# Nanobody replacements against 2-dehydro-3-deoxy-6-phosphogalactonate aldolase

The target was 2-dehydro-3-deoxy-6-phosphogalactonate aldolase from Pseudomonadota.

Target sequence: MTPDEALAHVGAVIDAGFDAVEIPLNSPQWEKSIPAIVDAYGDKALIGAGTVLKPEQVDTLARMGCQLIVTPNIHSEVIRRAVGYGMTVCPGCATATEAFTAIDAGAQALKIFPSSAFGPQYIKALKAVLPQDIPVFAVGGVTPENLAQWIDAGCAGAGLGSDLYRAGQ

Starting nanobody, numbered sequentially along the chain: EVQLVESGGGVVQPGGSLRLSCAASGFTFSIRAMSWVRQAPGKGPEWVSRIGPFFDGTYYADSVKGRFTISRDNSKNTLYLQMNSLRPEDTALYYCARWNPFREPDLSSSQGTLVTVSS

Co-folded model of the target and the binder:
């Protein structure tokens, strides 16, 4: 996705009512796209980066004004740096050990990825052992048509493509 | 224009409690990380607490952990700081601010709210 395509995409997502959007770092030209999107839309939506795998990427994103870090995995130093910059962090995990590792690194929200591989009942069971104040987001295989099942299982929200839905928004 | 109006300060004895409020306008409050900053007489600004806009939790300076609770009500565009077990060293002018990791908060746009804890 080119920077111009990314700008148009984010504009459309905001027009559709989403208030958080992520740009994947495995996309080409993210170094141009993210600053442009922050400049254009940073006052209207929380602008974030997805697929953040390396701690030095967090440093770069912080300087660009990115405010949300989403990861597919648990890398404690990525989480620690993002928390240190005051960014919102949503690290991806599948298991209780990964979830507690993320919490120990400072995460105060989690995504379960890919959620469709585990189902809503798994998330409910996992939440029974997590601290009650840690919101859990369902990501991967979540659609507008099945969203209610994830919310009913106790998710605080969901990832819908590059967008973040929050229950009770 | 961005406005942040603090209230709820006052004079209390050590061990007392106060609840500060910050009314926000002129920006999309619900998507902004917010913070409390305090400035004691003769000292520079000191960060106290931060709260994220969505699912991000709360963070506190070590000096206030366990005693202070930050919260927000996005429907009222209002930020709060519940301060319990107050100590004389908590005496300061308290400001709310939009969080920015790279710049000191602009405190010139508001008066803050004064908290005095006297023994």
């Amino acid at each position: 996705m080119t920077p111009d395509e990314a700008l148009a995409h984010v504009g459309a997502v905001i027009d559709a009512g989403f208030d958080a959007v992520e740009i994947p770092l495995n996309s080409p030209q993210w170094e141009k796209s993210i600053p442009a999107i922050v400049d254009a839309y940073g006052d209207k939506a929380l602008i974030g980066a997805g697929t953040v795998l390396k701690p030095e990427q967090v440093d770069t994103l912080a300087r660009m004004g990115c405010q949300l870090i989403v990861t597919p995995n648990i890398h404690s130093e990525v989480i620690r740096r993002a928390v240190g910059y005051g960014m919102t962090v949503c690290p991806g995990c599948a298991t209780a050990t990964e979830a507690f590792t993320a919490i120990d690194a400072g995460a105060q929200a989690l995504k379960i990825f890919p959620s469709s591989a585990f189902g809503p009942q798994y998330i409910k069971a996992l939440k029974a052992v997590l601290p009650q104040d840690i919101p859990v987001f369902a990501v991967g295989g979540v659609t507008p048509e099945n969203l209610a099942q994830w919310i009913d299982a106790g998710c605080a929200g969901a990832g819908l493509g590059s967008d973040l839905y929050r229950a009770g928004q | 224009e961005v406005q942040l109006v603090e209230s709820g300060g006052g004079v209390v004895q050590p061990g007392g409690s106060l609840r500060l409020s910050c009314a926000a306008s002129g920006f999309t409050f619900s998507i902004r990380a917010m913070s409390w900053v305090r400035q004691a007489p003769g000292k520079g600004p000191e960060w106290v607490s931060r709260i994220g806009p969505f699912f991000d939790g709360t963070y506190y300076a070590d000096s206030v952990k366990g005693r202070f609770t930050i919260s927000r009500d996005n429907s009222k565009n209002t930020l709060y700081l519940q301060m319990n077990s107050l100590r004389p060293e908590d005496t300061a002018l308290y400001y709310c601010a939009r969080w920015n990791p790279f710049r000191e908060p602009d405190l010139s746009s508001s008066q803050g709210t004064l908290v005095t804890v006297s023994s």

All structures and binding outcomes described here were computed, and none was measured.

## Mutant 1

The binder received valine in place of both Ile31, which touched target Asp43, Lys44 and Ala45, and Phe102, which lay against target Ala62, Arg63 and Tyr85. Predicted affinity increased, making this the best design so far. Val102 kept the same partners, while Val31 met target Asp19, Ala45 and Leu46. Target Asp43 gained salt bridges from binder Arg32 and Arg98 and a backbone hydrogen bond with binder Thr28, suggesting that smaller side chains allowed closer seating.

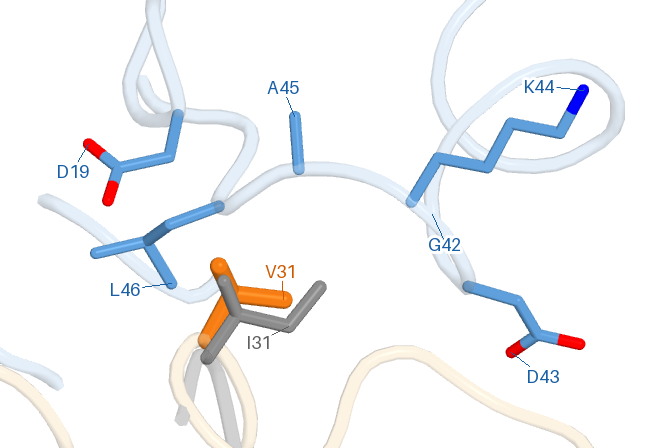
Valine (orange) in place of Ile31 (gray), with target residues including Asp19, Ala45 and Leu46 in blue. Dashes in these pictures mark polar contacts in a single prediction; a bond that most other predictions lack is treated as absent in the text.

## Mutant 2

This mutant had tryptophan in place of Phe27, arginine in place of Thr28 and tyrosine in place of Phe54. On the target, the old residues had respectively contacted Asp43; Asp43 and Lys44; and Asp19, Ala20, Leu46 and Arg166. It ranked higher, and all three replacements were carried forward. Arg28 formed a salt bridge with target Asp19, whose backbone accepted a hydrogen bond from Tyr54, while Trp27 stayed against target Asp43. Either new bond could have contributed.

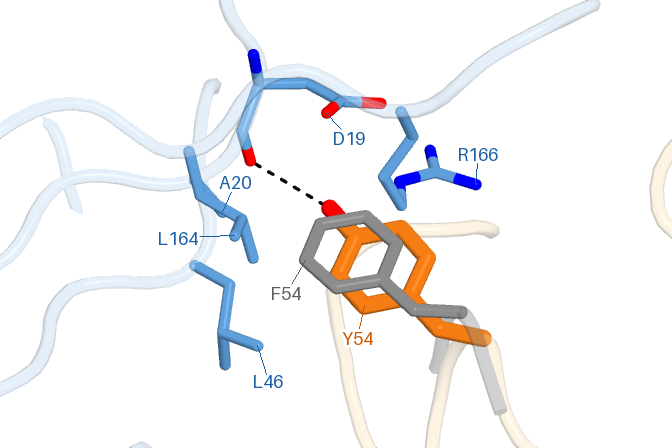
Tyrosine in place of Phe54, near target Asp19, Leu46 and Arg166.

## Mutant 3

Phenylalanine stood in place of Trp27, leucine in place of Arg50 and tyrosine in place of Phe55. Trp27 had touched target Asp43, Arg50 target Gly86, and Phe55 target Thr88, Ala109, Pro135 and Phe137. Computed binding went down sharply. No reliable binding mode emerged, leaving the cause unclear.

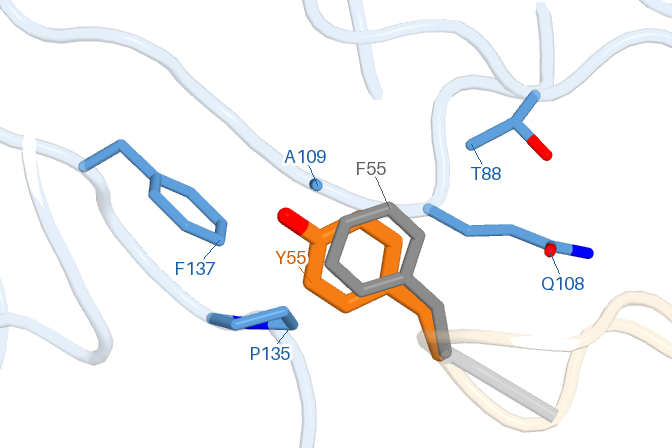
Tyrosine in place of Phe55, overlaid on the earlier pose near target Thr88 and Phe137.

## Mutant 4

The replacements were isoleucine in place of Arg28, phenylalanine in place of Tyr54 and tyrosine in place of Phe55. Arg28 and Tyr54 had bonded to target Asp19, and Phe55 had touched target Phe137. The mutant was far inferior by the score. Its placement was uncertain, but losing both bonds to Asp19 was a plausible cost.

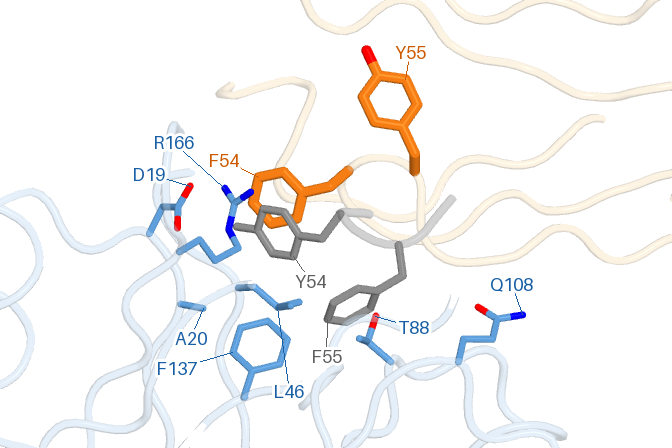
Phenylalanine in place of Tyr54 and tyrosine in place of Phe55, overlaid on the earlier pose near target Leu46 and Phe137.

## Mutant 5

Isoleucine in place of Arg28 and tyrosine in place of Phe55 altered the partners of target Asp19 and Phe137, respectively. The pair ranked far lower, with no dependable pose. Retaining Tyr54 therefore did not rescue the preceding mutant.

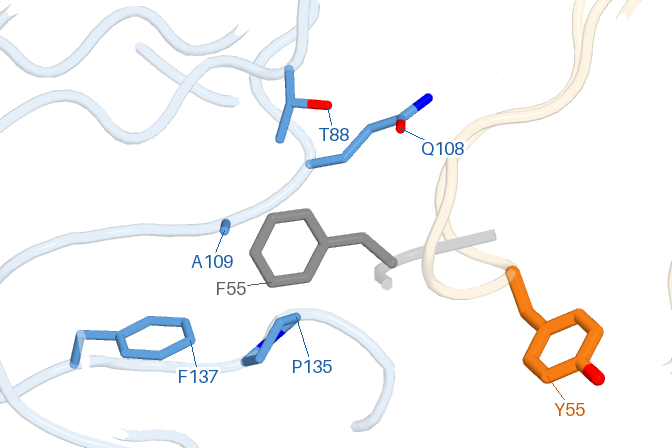
Tyrosine in place of Phe55, superimposed on the earlier pose beside target Ala109 and Pro135.

## Mutant 6

The binder carried asparagine in place of Val31, isoleucine in place of Tyr59 and tryptophan in place of Arg103. Val31 had rested on target Lys44 and Ala45, Tyr59 had hydrogen-bonded to target Gln108, and Arg103 had grazed target Arg63. Predicted affinity decreased greatly. The complex was poorly defined; lost nonpolar packing or the lost hydrogen bond may have mattered.

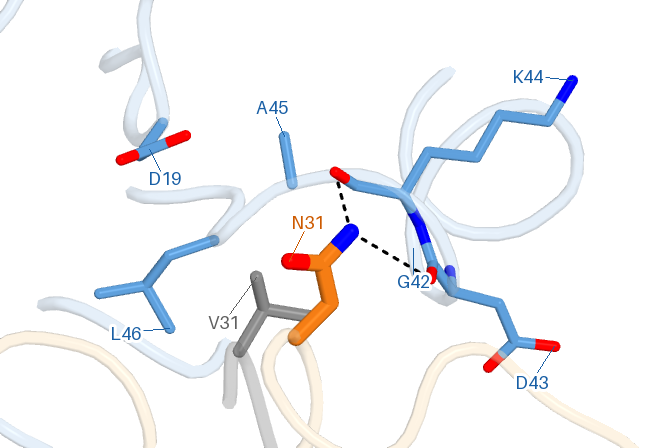
Asparagine in place of Val31, near target Lys44 and Ala45.

## Mutant 7

Tyrosine was put in place of Arg28, tryptophan in place of Val31 and glutamine in place of Val102. Their former target partners included Asp19, Ala45 and Tyr85, respectively. The combination was predicted to be strongly deleterious. The binder could not be placed reliably, perhaps because a salt bridge was removed and tryptophan crowded a site that suited valine.

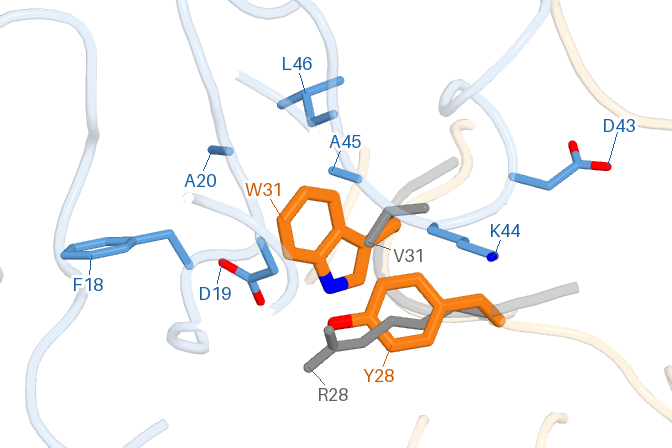
Tryptophan in place of Val31 and tyrosine in place of Arg28, overlaid on the earlier pose near target Asp19 and Lys44.

## Mutant 8

This mutant had lysine in place of Arg32, leucine in place of Pro53 and glycine in place of Arg98. Both arginines had formed salt bridges with target Asp43, and the proline had touched target Leu46. It ranked much lower and lacked a trustworthy pose. Weaker charge pairing or a less constrained binder loop could have been responsible.

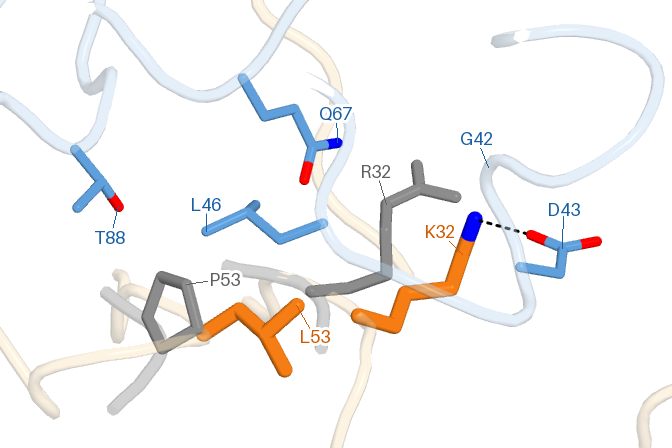
Lysine in place of Arg32 and leucine in place of Pro53, near target Asp43 and Leu46.

## Mutant 9

Tryptophan in place of Val31, leucine in place of Phe55 and glutamate in place of Tyr59 changed residues that had contacted target Ala45, Phe137 and Gln108, respectively. Computed binding went down steeply. With no settled pose, crowding at binder position 31 and the loss of two aromatic rings remained only possible explanations.

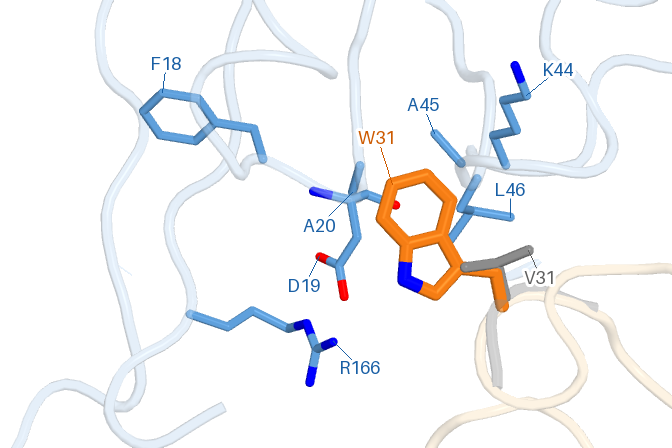
Tryptophan in place of Val31, superimposed on the earlier pose near target Ala45 and Leu46.

## Mutant 10

Asparagine stood in place of both Trp27 and Arg50, and serine in place of Phe55. The originals had lain against target Asp43, Gly86 and the Phe137 patch, respectively. The result was far inferior by the score. No convincing complex was found; the shorter polar side chains probably offered too little packing surface.

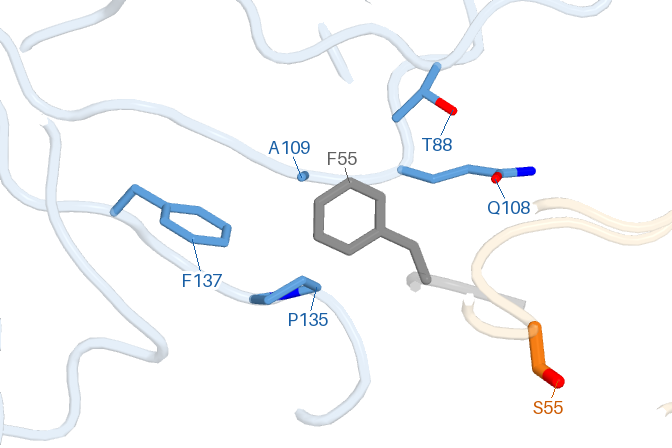
Serine in place of Phe55, overlaid on the earlier pose near target Pro135 and Phe137.

## Mutant 11

The binder received phenylalanine in place of Trp27, which touched target Asp43, and tyrosine in place of Phe55, which touched target Thr88, Ala109, Pro135 and Phe137. Predicted affinity decreased markedly. Phe27 kept its partner, but Tyr55 retained only Pro135 and Phe137, and binder Val31 left target Lys44. New backbone-mediated hydrogen bonds from binder Arg28 and Ser30 apparently did not compensate. Tyr55 may have seated poorly in this context, although its effect was not isolated.

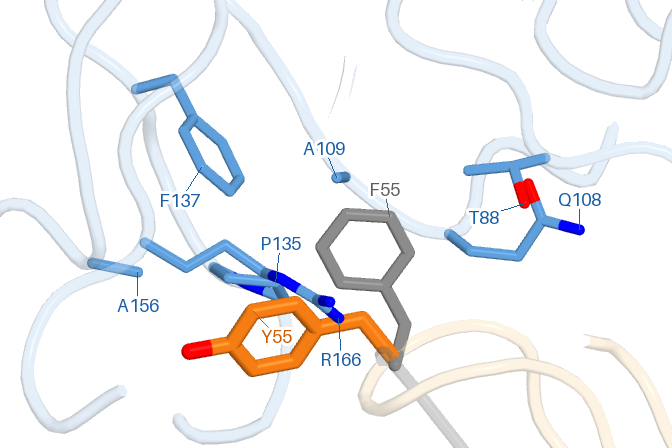
Tyrosine in place of Phe55, near target Thr88, Pro135 and Phe137.

## Mutant 12

The replacements were phenylalanine in place of Trp27, threonine in place of Arg28 and methionine in place of Tyr54. Trp27 had touched target Asp43, and the other two had bonded to target Asp19. The mutant ranked lower. Phe27 and Thr28 still engaged Asp43, and Met54 packed broadly, reaching target Ala20 and Leu164. Both bonds to Asp19 were gone, however, which likely outweighed that packing.

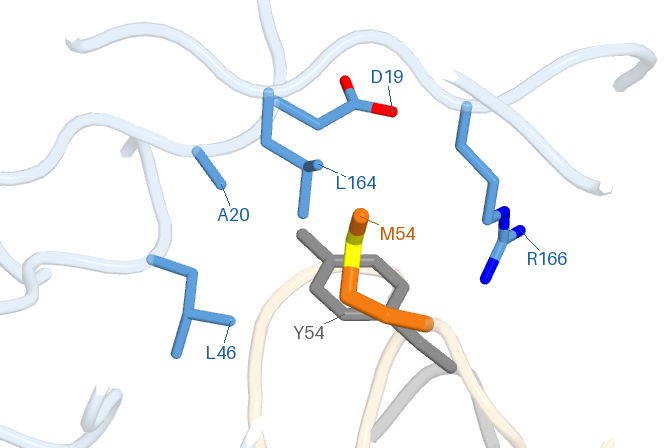
Methionine in place of Tyr54, near target Asp19, Leu46 and Leu164.

## Mutant 13

Glutamine was put in place of Val31, arginine in place of Tyr59 and phenylalanine in place of Trp99. Val31 had touched target Lys44 and Ala45, Tyr59 had bonded to target Gln108, and Trp99 to target Gln67 and Tyr85. The set was predicted to be highly deleterious, and the pose was uncertain. One possible cost was that phenylalanine lacks tryptophan's ring hydrogen-bond donor.

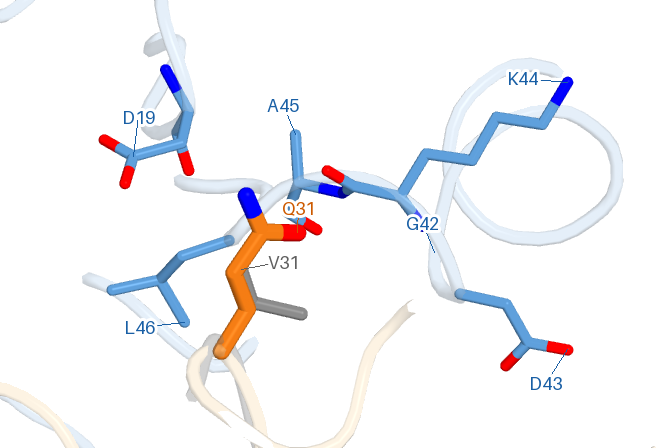
Glutamine in place of Val31, overlaid on the earlier pose near target Lys44 and Ala45.

## Mutant 14

This mutant had phenylalanine in place of Tyr54, tyrosine in place of Phe55 and histidine in place of Asn100. Tyr54 had bonded to the backbone of target Asp19, Phe55 had occupied the target's Phe137 patch, and Asn100 had no persistent partner. Computed binding went up, and this became the best design so far.

Phe54 lay against target Ala20, Leu46, Phe137, Leu164, Tyr165 and Arg166, a largely hydrophobic surface suited to a nonpolar ring. Tyr55 kept the old packing and hydrogen-bonded to the backbone of target Val89, while His100 reached target Gly65. The same aromatic pair had fared poorly in mutant 4, suggesting that the gain depended on binder Arg28, His100 or both.

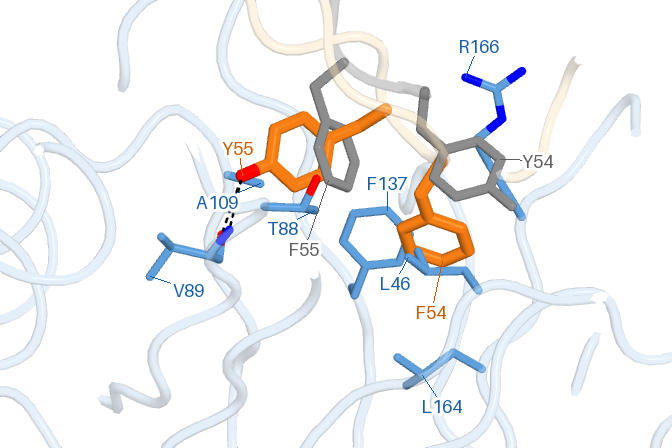
Tyrosine in place of Phe55 and phenylalanine in place of Tyr54, near target Val89, Phe137 and Leu164.

## Mutant 15

The binder carried glutamate in place of Trp27, asparagine in place of Arg28 and leucine in place of Val31. Together the originals had covered target Asp19, Asp43, Lys44 and Ala45. It was much inferior by the score. Leu31 still packed, but Glu27 made no lasting contact, Asn28 merely touched Asp43, and binder Tyr59 shifted partners. Losing a salt bridge while adding negative charge near two aspartates was probably unfavorable.

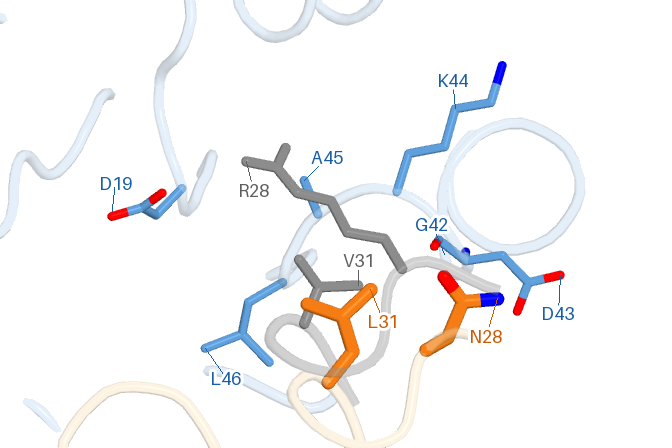
Leucine in place of Val31 and asparagine in place of Arg28, near target Asp19 and Asp43.

## Mutant 16

Lysine stood in place of Pro53, which touched target Leu46, and leucine in place of Phe54, which spanned the surrounding hydrophobic surface. Predicted affinity decreased sharply. Lys53 gained hydrogen bonds to target Gln67 and Thr88, but Leu54 reached only Leu46, and binder Tyr55 lost its bond to target Val89. The new polar contacts seemingly could not substitute for aromatic packing.

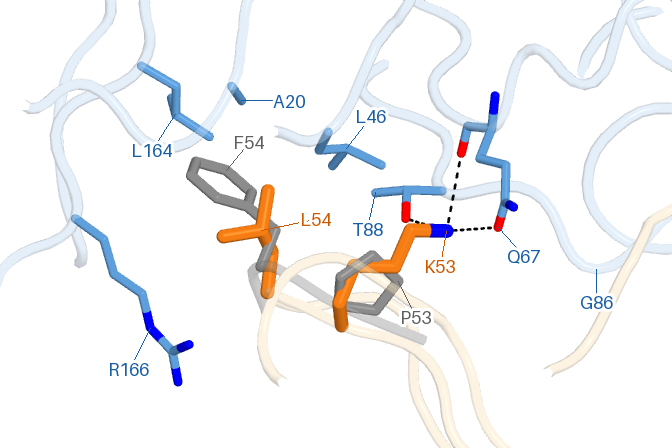
Leucine in place of Phe54 and lysine in place of Pro53, near target Leu46, Gln67 and Thr88.

## Mutant 17

Aspartate in place of Arg28 and leucine in place of Pro53 altered the partners of target Asp19 and Leu46, respectively. The mutant ranked far lower. No reliable arrangement was found; repulsion from Asp19 or a reshaped binder loop might explain the drop.

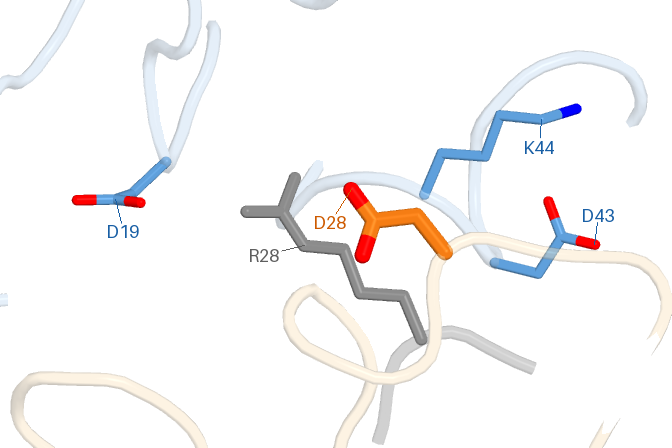
Aspartate in place of Arg28, near target Asp19, Asp43 and Lys44.

## Mutant 18

The binder received asparagine in place of Trp99, which bonded to target Gln67 and Tyr85, and tryptophan in place of Pro101, which touched target Ala62, Tyr85 and Met87. Computed binding went down. Asn99 had no stable partner, Trp101 only brushed Tyr85, and binder Val102 lost target Arg63 and Tyr85, suggesting that the loop no longer fitted closely.

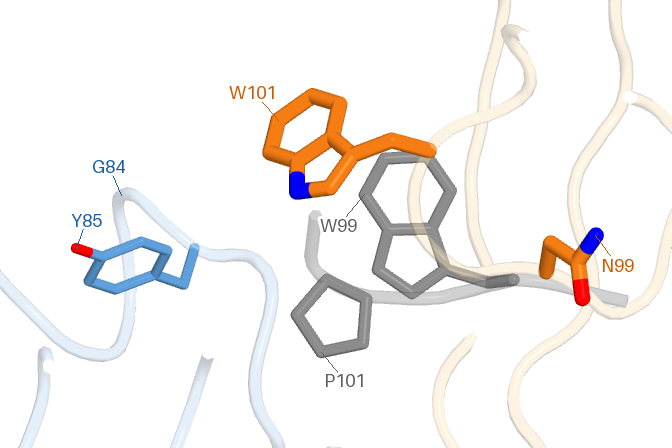
Tryptophan in place of Pro101 and asparagine in place of Trp99 near target Gly84 and Tyr85, with the old binder overlaid on the new pose.

## Final design

Mutant 14 was the best overall, ranking far higher than the start with a confidently predicted interface. It differed from the start by Trp27, Arg28, Val31, Tyr55, His100 and Val102.

Final sequence: EVQLVESGGGVVQPGGSLRLSCAASGWRFSVRAMSWVRQAPGKGPEWVSRIGPFYDGTYYADSVKGRFTISRDNSKNTLYLQMNSLRPEDTALYYCARWHPVREPDLSSSQGTLVTVSS

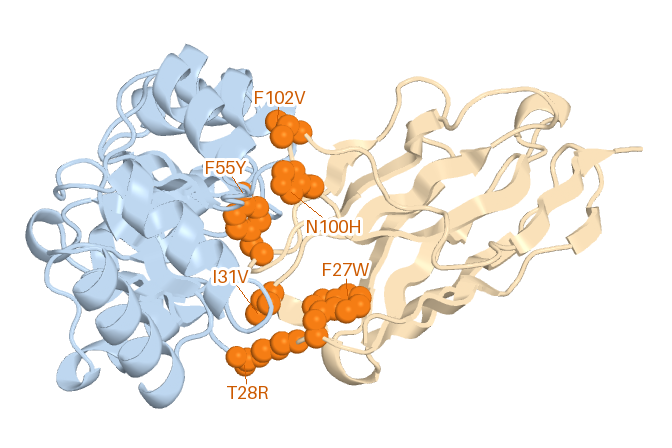
The final complex, with the target pale blue, the binder pale orange and side chains that differ from the start as orange spheres.

## What the predictions favored

The predictions favored positive charge facing the target's acidic loop residues, with binder Arg28 at Asp19 and binder Arg32 and Arg98 at Asp43. Nearby, they favored an aromatic residue at binder position 27 and a compact valine at 31.

On the target's hydrophobic strands, they favored binder Pro53 followed by two aromatic rings. Phe54 supplied broad packing and Tyr55 a hydrogen bond to the target backbone, although Tyr55 ranked well only alongside Arg28, Phe54 and His100. Around target Tyr85 and Gly86, the preferred binder kept Arg50, Tyr59 and Trp99, with compact Pro101 and Val102.

Disfavored mutants removed the arginines that paired with the aspartates, put acidic residues at binder position 27 or 28, made 31 bulky or polar, replaced either interface proline, or gave up rings at 54, 55, 59 or 99. Because every mutant combined replacements, these individual preferences remained inferences.